# Minibinder variants against ribonuclease VapC

The starting design was a 66-residue minibinder that laid two helices against ribonuclease VapC from Sphingomonadaceae. All structures and outcomes described here were computed rather than measured, so real binding may differ.

Target sequence, possibly one domain of the protein: MTAPRFLLDTNILVYLIAGERDLLRDRVQQHEPGTIVTSTLCVAEALYGITDYDQKVALDRLLTVIEPLPFGMPEARRFPDVPFRRGKLDRFIAAHALATGLTIVTNNEADFADIPGLQIENWTQ

Starting design: NKRPRTPADKRNDDLLIFEEFLLYWVRRYIRQLKGAGADPAKTRELQRYARELERDIPIRRAYAAQ

Structure prediction before any mutation:
């Protein structure tokens, strides 16, 4: 089975289900199934912002091919490696990527630029 | 000439783009799993989603053609 390499940020999930950003969709299709995953934290954030039933169904379908990884103790143990910013979910998502050795895929590199050792890519450009 | 576009028309167009993308990837995943001879439960789940998308996409295309 193919090992995960990339962890998708919340906005990336939202773009995919909305049919937005042709470049993003093309980049995702270029990778093997199983190499692209997300965090349950990103799923939670996406669900908070989605009110349309069709989008909720779309997200459920997307998650059959983009596995949501749990945030547990290994991820929590990496949190001190992330500079603290009060009230920022991206801090926990970064800890998740560090703990799993995955590259974060985001539309906003600035959100993660202050985190030592974090690999970041922007597939919307 | 086609009728003016509504918010429901945009929603249908967006879902069609997503579903065509998803069907491509679901089919690729099924081929990968069958090629490896692995995980028949996941393969059956993906096959179900592929059949649902194959049913739904033509309906969305017909709606878009109105």
């Amino acid at each position: 089975m193919t090992a995960p390499r990339f962890l998708l940020d919340t906005n990336i999930l939202v773009y995919l289900i909305a049919g937005e950003r042709d470049l993003l969709r093309d980049r995702v299709q270029q990778h093997e199934p199983g190499t692209i995953v997300t965090s349950t934290l990103c799923v939670a954030e996406a669900l908070y912002g989605i009110t349309d039933y069709d989008q909720k169904v779309a997200l459920d379908r997307l998650l059959t091919v983009i596995e949501p990884l749990p945030f547990g103790m290994p991820e929590a143990r990496r949190f001190p490696d992330v500079p603290f910013r009060r009230g920022k979910l991206d801090r926990f998502i970064a800890a998740h990527a560090l703990a799993t050795g995955l590259t974060i895929v985001t539309n906003n590199e600035a959100d993660f630029a202050d985190i030592p050792g974090l690999q970041i890519e922007n597939w919307t450009q | 000439n086609k009728r003016p576009r509504t918010p429901a028309d945009k929603r249908n167009d967006d879902l069609l783009i997503f579903e065509e993308f998803l069907l491509y990837w679901v089919r690729r995943y099924i081929r990968q799993l069958k090629g490896a001879g692995a995980d028949p439960a996941k393969t059956r789940e993906l096959q179900r989603y592929a059949r649902e998308l194959e049913r739904d996409i033509p309906i969305r295309r017909a709606y878009a053609a109105q």

Helix 1 supplied most of the interface, setting F18, F21, L22 and W25 against a hydrophobic surface that included target L16, V28, L62 and V65. Helix 2 ran past target R61 and T64.

Each variant was built on the incumbent, the best design at that point, and compared with it. Residues belong to the binder unless marked as the target's.

## F21I+R28K

F21I+R28K was flagged for a large predicted loss of affinity. In helix 1, F21 had rested against target L16, R25, V28 and Q29. R28 had formed a salt bridge with target E32 and hydrogen bonds to the backbone of target Q29 and H31.

The variant could not be placed reliably, so its contacts were unknown. Isoleucine lacks the broad face of a ring, and lysine offers fewer hydrogen bonds than arginine, so either mutation could have been responsible. The starting design remained the incumbent.

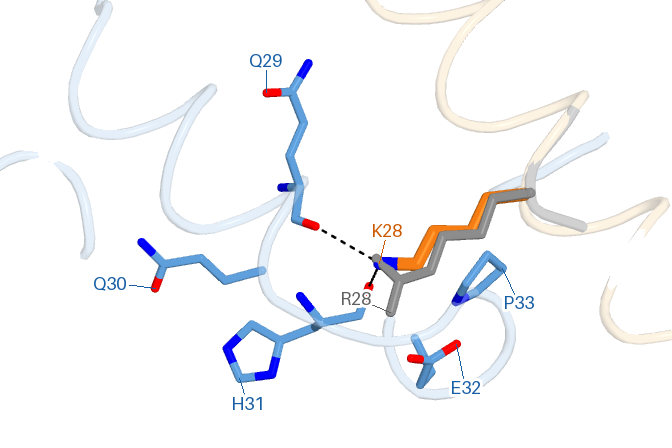
R28K beside target Q29, H31, E32 and P33, with the old side chain in gray, the new one in orange and target residues in blue. Dashes in these pictures mark polar contacts in a single prediction; some don't hold up in repeat predictions, and the text doesn't count them.

## K42R+D56T

With K42R+D56T, the binder was predicted to hold the target less strongly. In helix 2, K42 had donated a hydrogen bond to the backbone of target T64, and D56 had paired with target R61. No dependable binding geometry emerged for the variant. Threonine cannot keep a salt bridge, and arginine may have fitted the backbone site poorly, but the effects could not be separated. Neither mutation was kept.

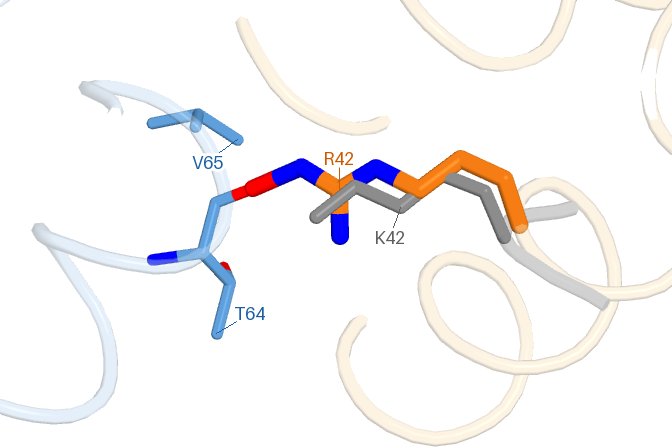
K42R near target T64 and V65.

## K42H

Where K42H was made, modelled affinity slipped. The hydrogen bond to the backbone of target T64 disappeared, and histidine found no lasting partner. Elsewhere, L22 gained contact with target L62 while Y49 lost contact with target R61. Histidine is shorter than lysine and mostly uncharged, which probably made it a poorer donor for that carbonyl. K42 stayed.

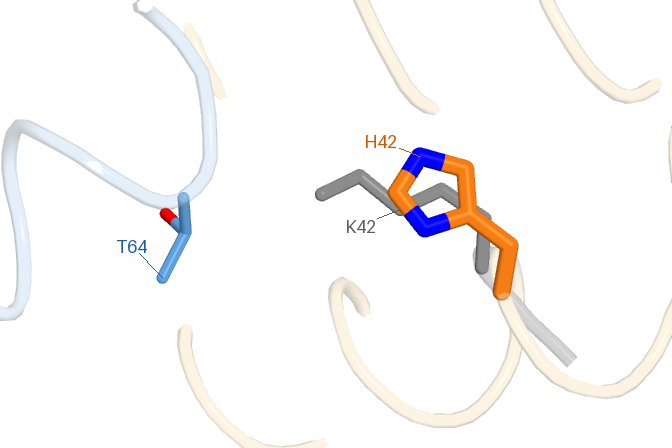
K42H beside target T64.

## R11K+Y24P

R11K+Y24P was expected to improve binding, and the variant became the incumbent. Early in helix 1, R11 had touched target D52 and formed a salt bridge with target D54, whereas K11 bridged to both aspartates. Y24 had leaned on target Q29, which P24 only grazed. The variant also gained a backbone hydrogen bond between F21 and target Q29, and contacts from L22 to target L62 and from E45 to target T64.

Lysine may have fitted the acidic pair better. Proline usually strains a helix, but here it may have let the neighbouring backbone settle differently. Neither mutation was tested alone, so the gain belonged to the pair.

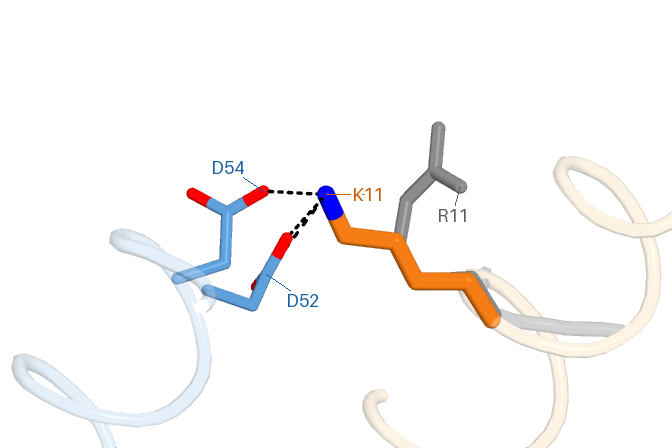
R11K with target D52 and D54.

## D14E+F21I

The predicted binding outlook for D14E+F21I was strongly negative. D14, in helix 1, had sat against target A18, and F21 had covered the patch around target L16 and V28. The variant's position on the target was too uncertain to assign contacts. Both variants containing F21I fared very badly, which suggested a need for the aromatic ring, although each carried another mutation. The incumbent was unchanged.

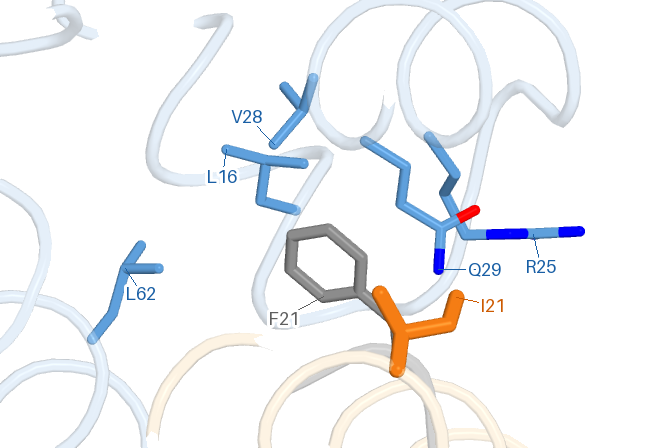
F21I among target L16, R25, V28, Q29 and L62.

## D14W

D14W drew a flag for a predicted drop in affinity. Aspartate had contacted only target A18, while tryptophan spread across target I17, A18, D54 and Q55. The wider contact did not help, possibly because a bulky, largely nonpolar ring was a poor neighbour for target D54, a salt-bridge partner of K11. D14 was retained.

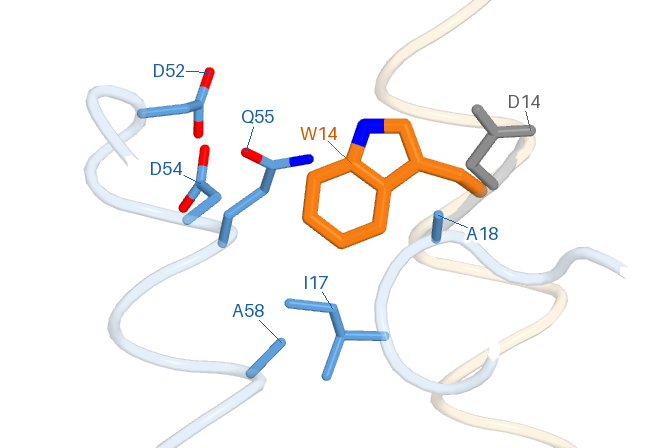
D14W near target I17, A18, D54 and Q55.

## L46T

Once edited by L46T, the binder was predicted to bind more strongly. Leucine and threonine both lay against target T64 from helix 2, and the only other change was that E45 lost its contact with that residue. The contacts did not explain the gain, though a small polar side chain may have been a better match for the target's threonine. L46T joined R11K+Y24P in the incumbent.

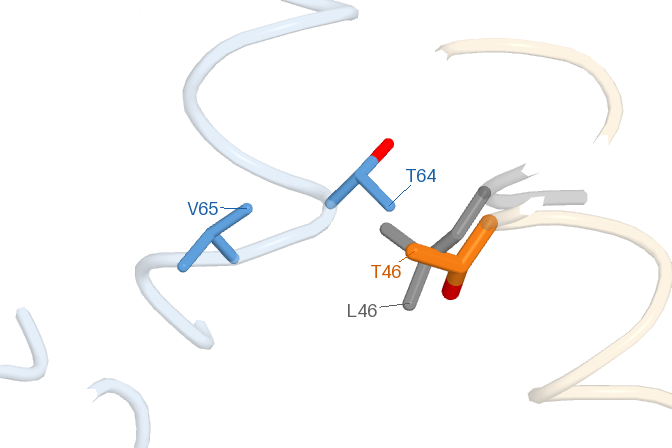
L46T beside target T64 and V65.

## F18M+Q32Y

With F18M+Q32Y in place, computed affinity fell sharply. F18 had nestled among target L16, I17, A58 and L62. Further along helix 1, Q32 had made hydrogen bonds to target T2, E32 and the backbone of target P33.

The prediction gave no trustworthy arrangement for the new complex. Flexible methionine may have filled the hydrophobic site less well than a rigid ring, or tyrosine may have crowded the target's loops. Both mutations were dropped.

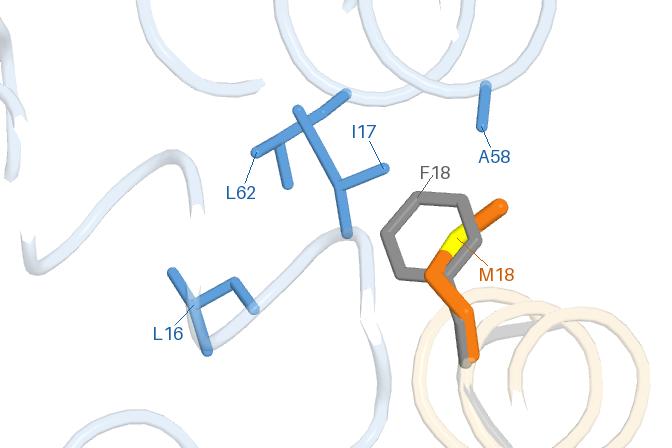
F18M among target L16, I17, A58 and L62.

## F18L+W25Y

F18L+W25Y was expected to weaken binding greatly. L18 still reached target I17 and A58 but lost target L16 and L62. Y25 preserved tryptophan's contacts with target V28, P33 and V65 and its hydrogen bond to the backbone of target H31, but traded target I36 and I66 for target Q29.

Both smaller side chains thus gave up hydrophobic contact, a plausible cause of the loss. The result again cast suspicion on replacing F18, without isolating it. The incumbent stood.

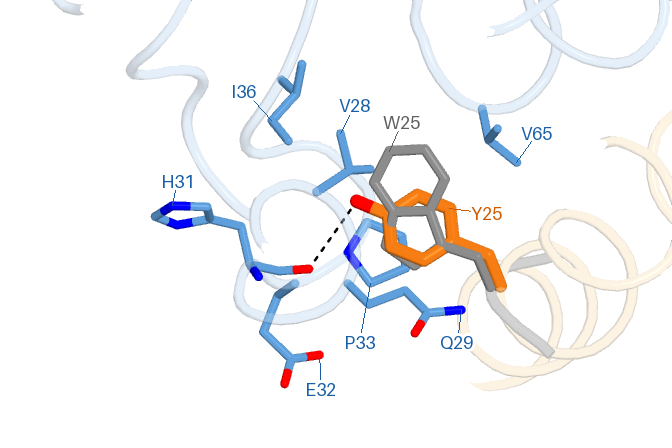
W25Y with target V28, Q29, H31, P33, I36 and V65.

## Y49E+E52I

For Y49E+E52I, the computed binding outlook was roughly neutral. In helix 2, Y49 had lain against target R61 and T64. E49 kept the threonine contact and formed a salt bridge with the arginine, while I52 gave up the bridge that E52 had made there and only brushed it.

Target R61 also lost its salt bridges with E19 and D56, gained contact with L53, and no longer sat near the like charge of R55. These gains and losses may have cancelled. The pair was not carried forward.

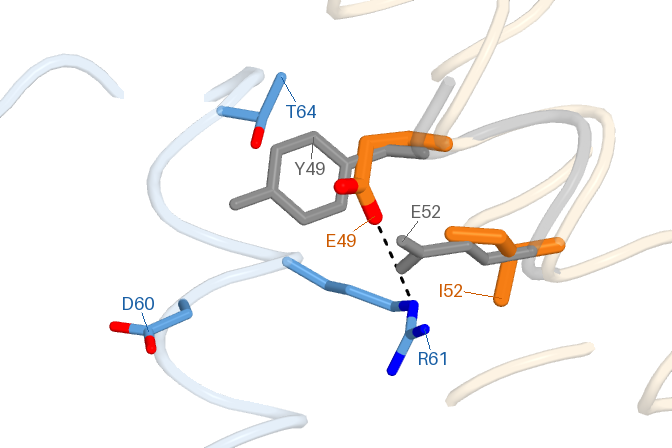
Y49E+E52I near target D60, R61 and T64.

## W25I

W25I was flagged as making little predicted difference to affinity. Tryptophan had spanned target V28, P33, I36, V65 and I66 and made a hydrogen bond to the backbone of target H31. Isoleucine reached only target Q29 and V65. The contacts did not explain why so much could be given up, but a smaller hydrophobic residue apparently sufficed. The incumbent kept W25.

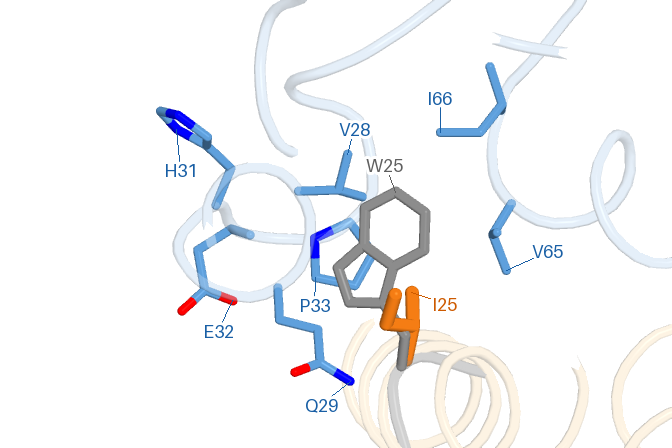
W25I with target V28, Q29, H31, P33, V65 and I66.

## Y49V

Carrying Y49V, the binder was predicted to hold the target more strongly. Valine touched target R61 and T64 just as tyrosine had, so no new partner accounted for the gain. The ring appeared dispensable, consistent with the neutral result for Y49E+E52I, and a compact side chain may have let helix 2 sit more comfortably. Y49V entered the incumbent.

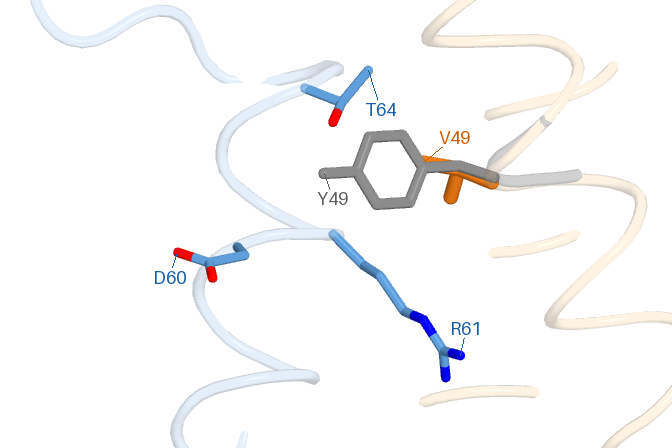
Y49V beside target D60, R61 and T64.

## Q32M

Where Q32M was made, modelled affinity was essentially preserved. In the incumbent, Q32 made a hydrogen bond to target E32 and rested on target P33. Methionine kept only the proline contact. The hydrogen bond therefore seemed to add little, perhaps because water could satisfy the same groups. The mutation was not adopted.

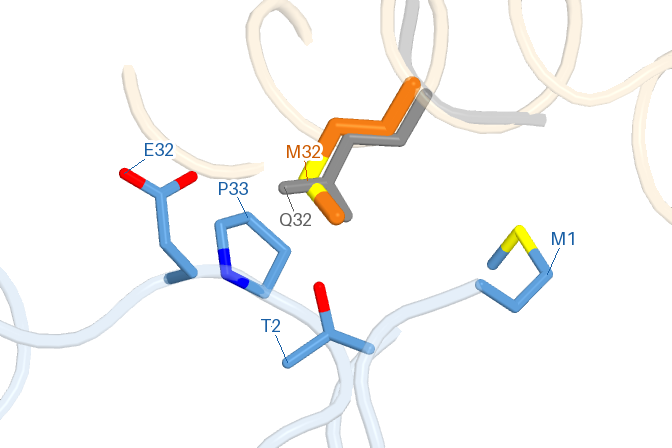
Q32M near target M1, T2, E32 and P33.

## R28W

R28W was expected to leave binding about as it was. Arginine's salt bridge with target E32 and its hydrogen bonds to the backbone of target Q29 and H31 were lost. Tryptophan instead lay along target Q30, H31, E32 and P33, and Q32 gained a packing contact with target E32. Broad contact from the ring may have compensated for the polar bonds. R28 stayed.

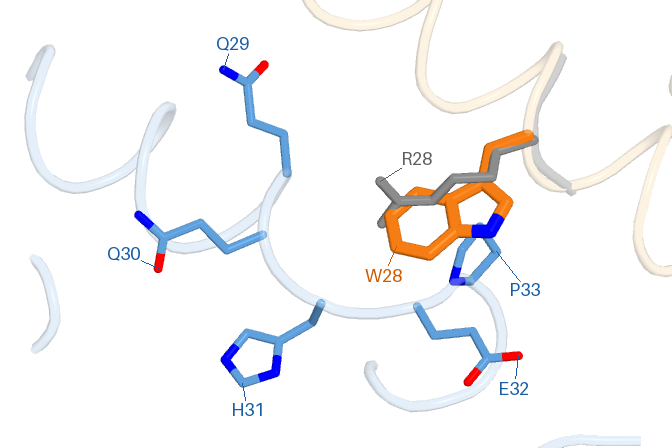
R28W alongside target Q29, Q30, H31, E32 and P33.

## D14M

The modelled binding outlook for D14M was strongly negative. In this incumbent, D14 only skimmed target I17, A18 and G19, whereas methionine pressed against target D54, Q55 and A58. K11 lost its salt bridge with target D52, and L15 lost contact with target D54. Binder I17 shifted from target G19 to target I17 and A18, and R5 gained a salt bridge with target E20.

As with D14W, a larger side chain had reached toward target D54, and it probably disturbed the seating of the start of helix 1. D14 was kept.

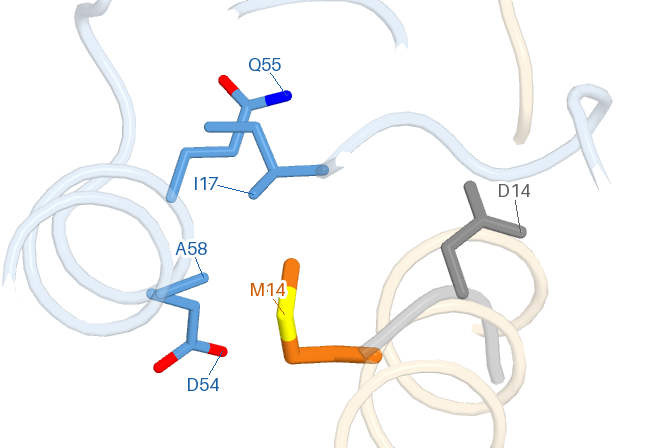
D14M near target I17, D54, Q55 and A58, with the old binder laid onto the new pose.

## L33M

L33M was flagged as having little predicted effect on affinity. Leucine, late in helix 1, had scarcely reached target M1, and methionine made fuller contact with it. Chain ends are often mobile, which may be why the extra contact counted for little. The incumbent was unchanged.

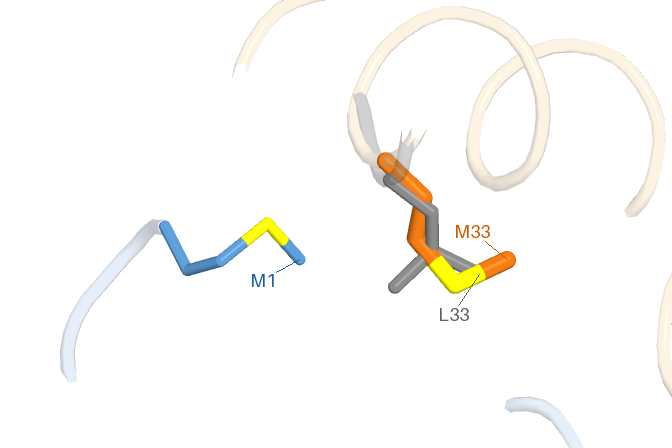
L33M beside target M1.

## R11K+Y24P+L46T+Y49V

The best design overall carried R11K+Y24P+L46T+Y49V. Its predicted binding ranked far above that of the starting design, and its interface was modelled with confidence.

Final design: NKRPRTPADKKNDDLLIFEEFLLPWVRRYIRQLKGAGADPAKTRETQRVARELERDIPIRRAYAAQ

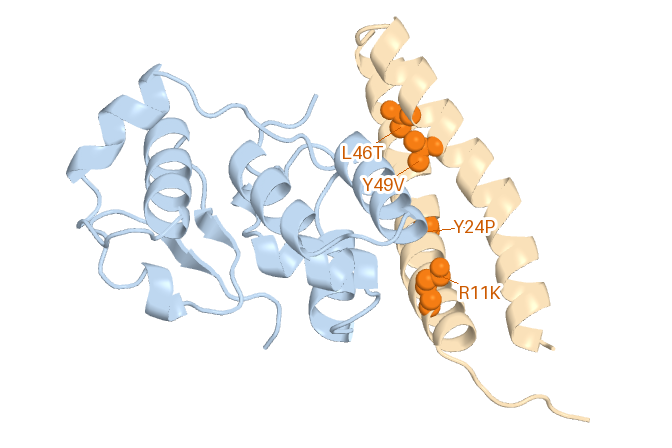
The whole final complex, with the target in pale blue, the binder in pale orange and side chains that differ from the start as orange spheres.

## What VapC wants from a binder

The predictions favored a hydrophobic face on helix 1, with phenylalanine at position 18 against target L16, I17, A58 and L62, and at position 21 against target L16, R25, V28 and Q29. Every variant that replaced either ring fared far worse, although always alongside a second mutation. Positions 25, 28, 32 and 33 were more forgiving, each accepting a different hydrophobic side chain with little predicted change.

Near target D52 and D54, the favored arrangement was lysine at position 11, whose benefit was seen only together with proline at 24, and a small aspartate at 14. On helix 2, the predictions favored lysine at 42 to reach the backbone of target T64, and compact threonine and valine at 46 and 49. Acidic E19, E52 and D56 surrounded target R61, though another arrangement of charge did about as well.

The changes to avoid, on these predictions, were bulky hydrophobic residues at position 14, histidine at 42 and, most likely, loss of the aromatic rings at 18 and 21.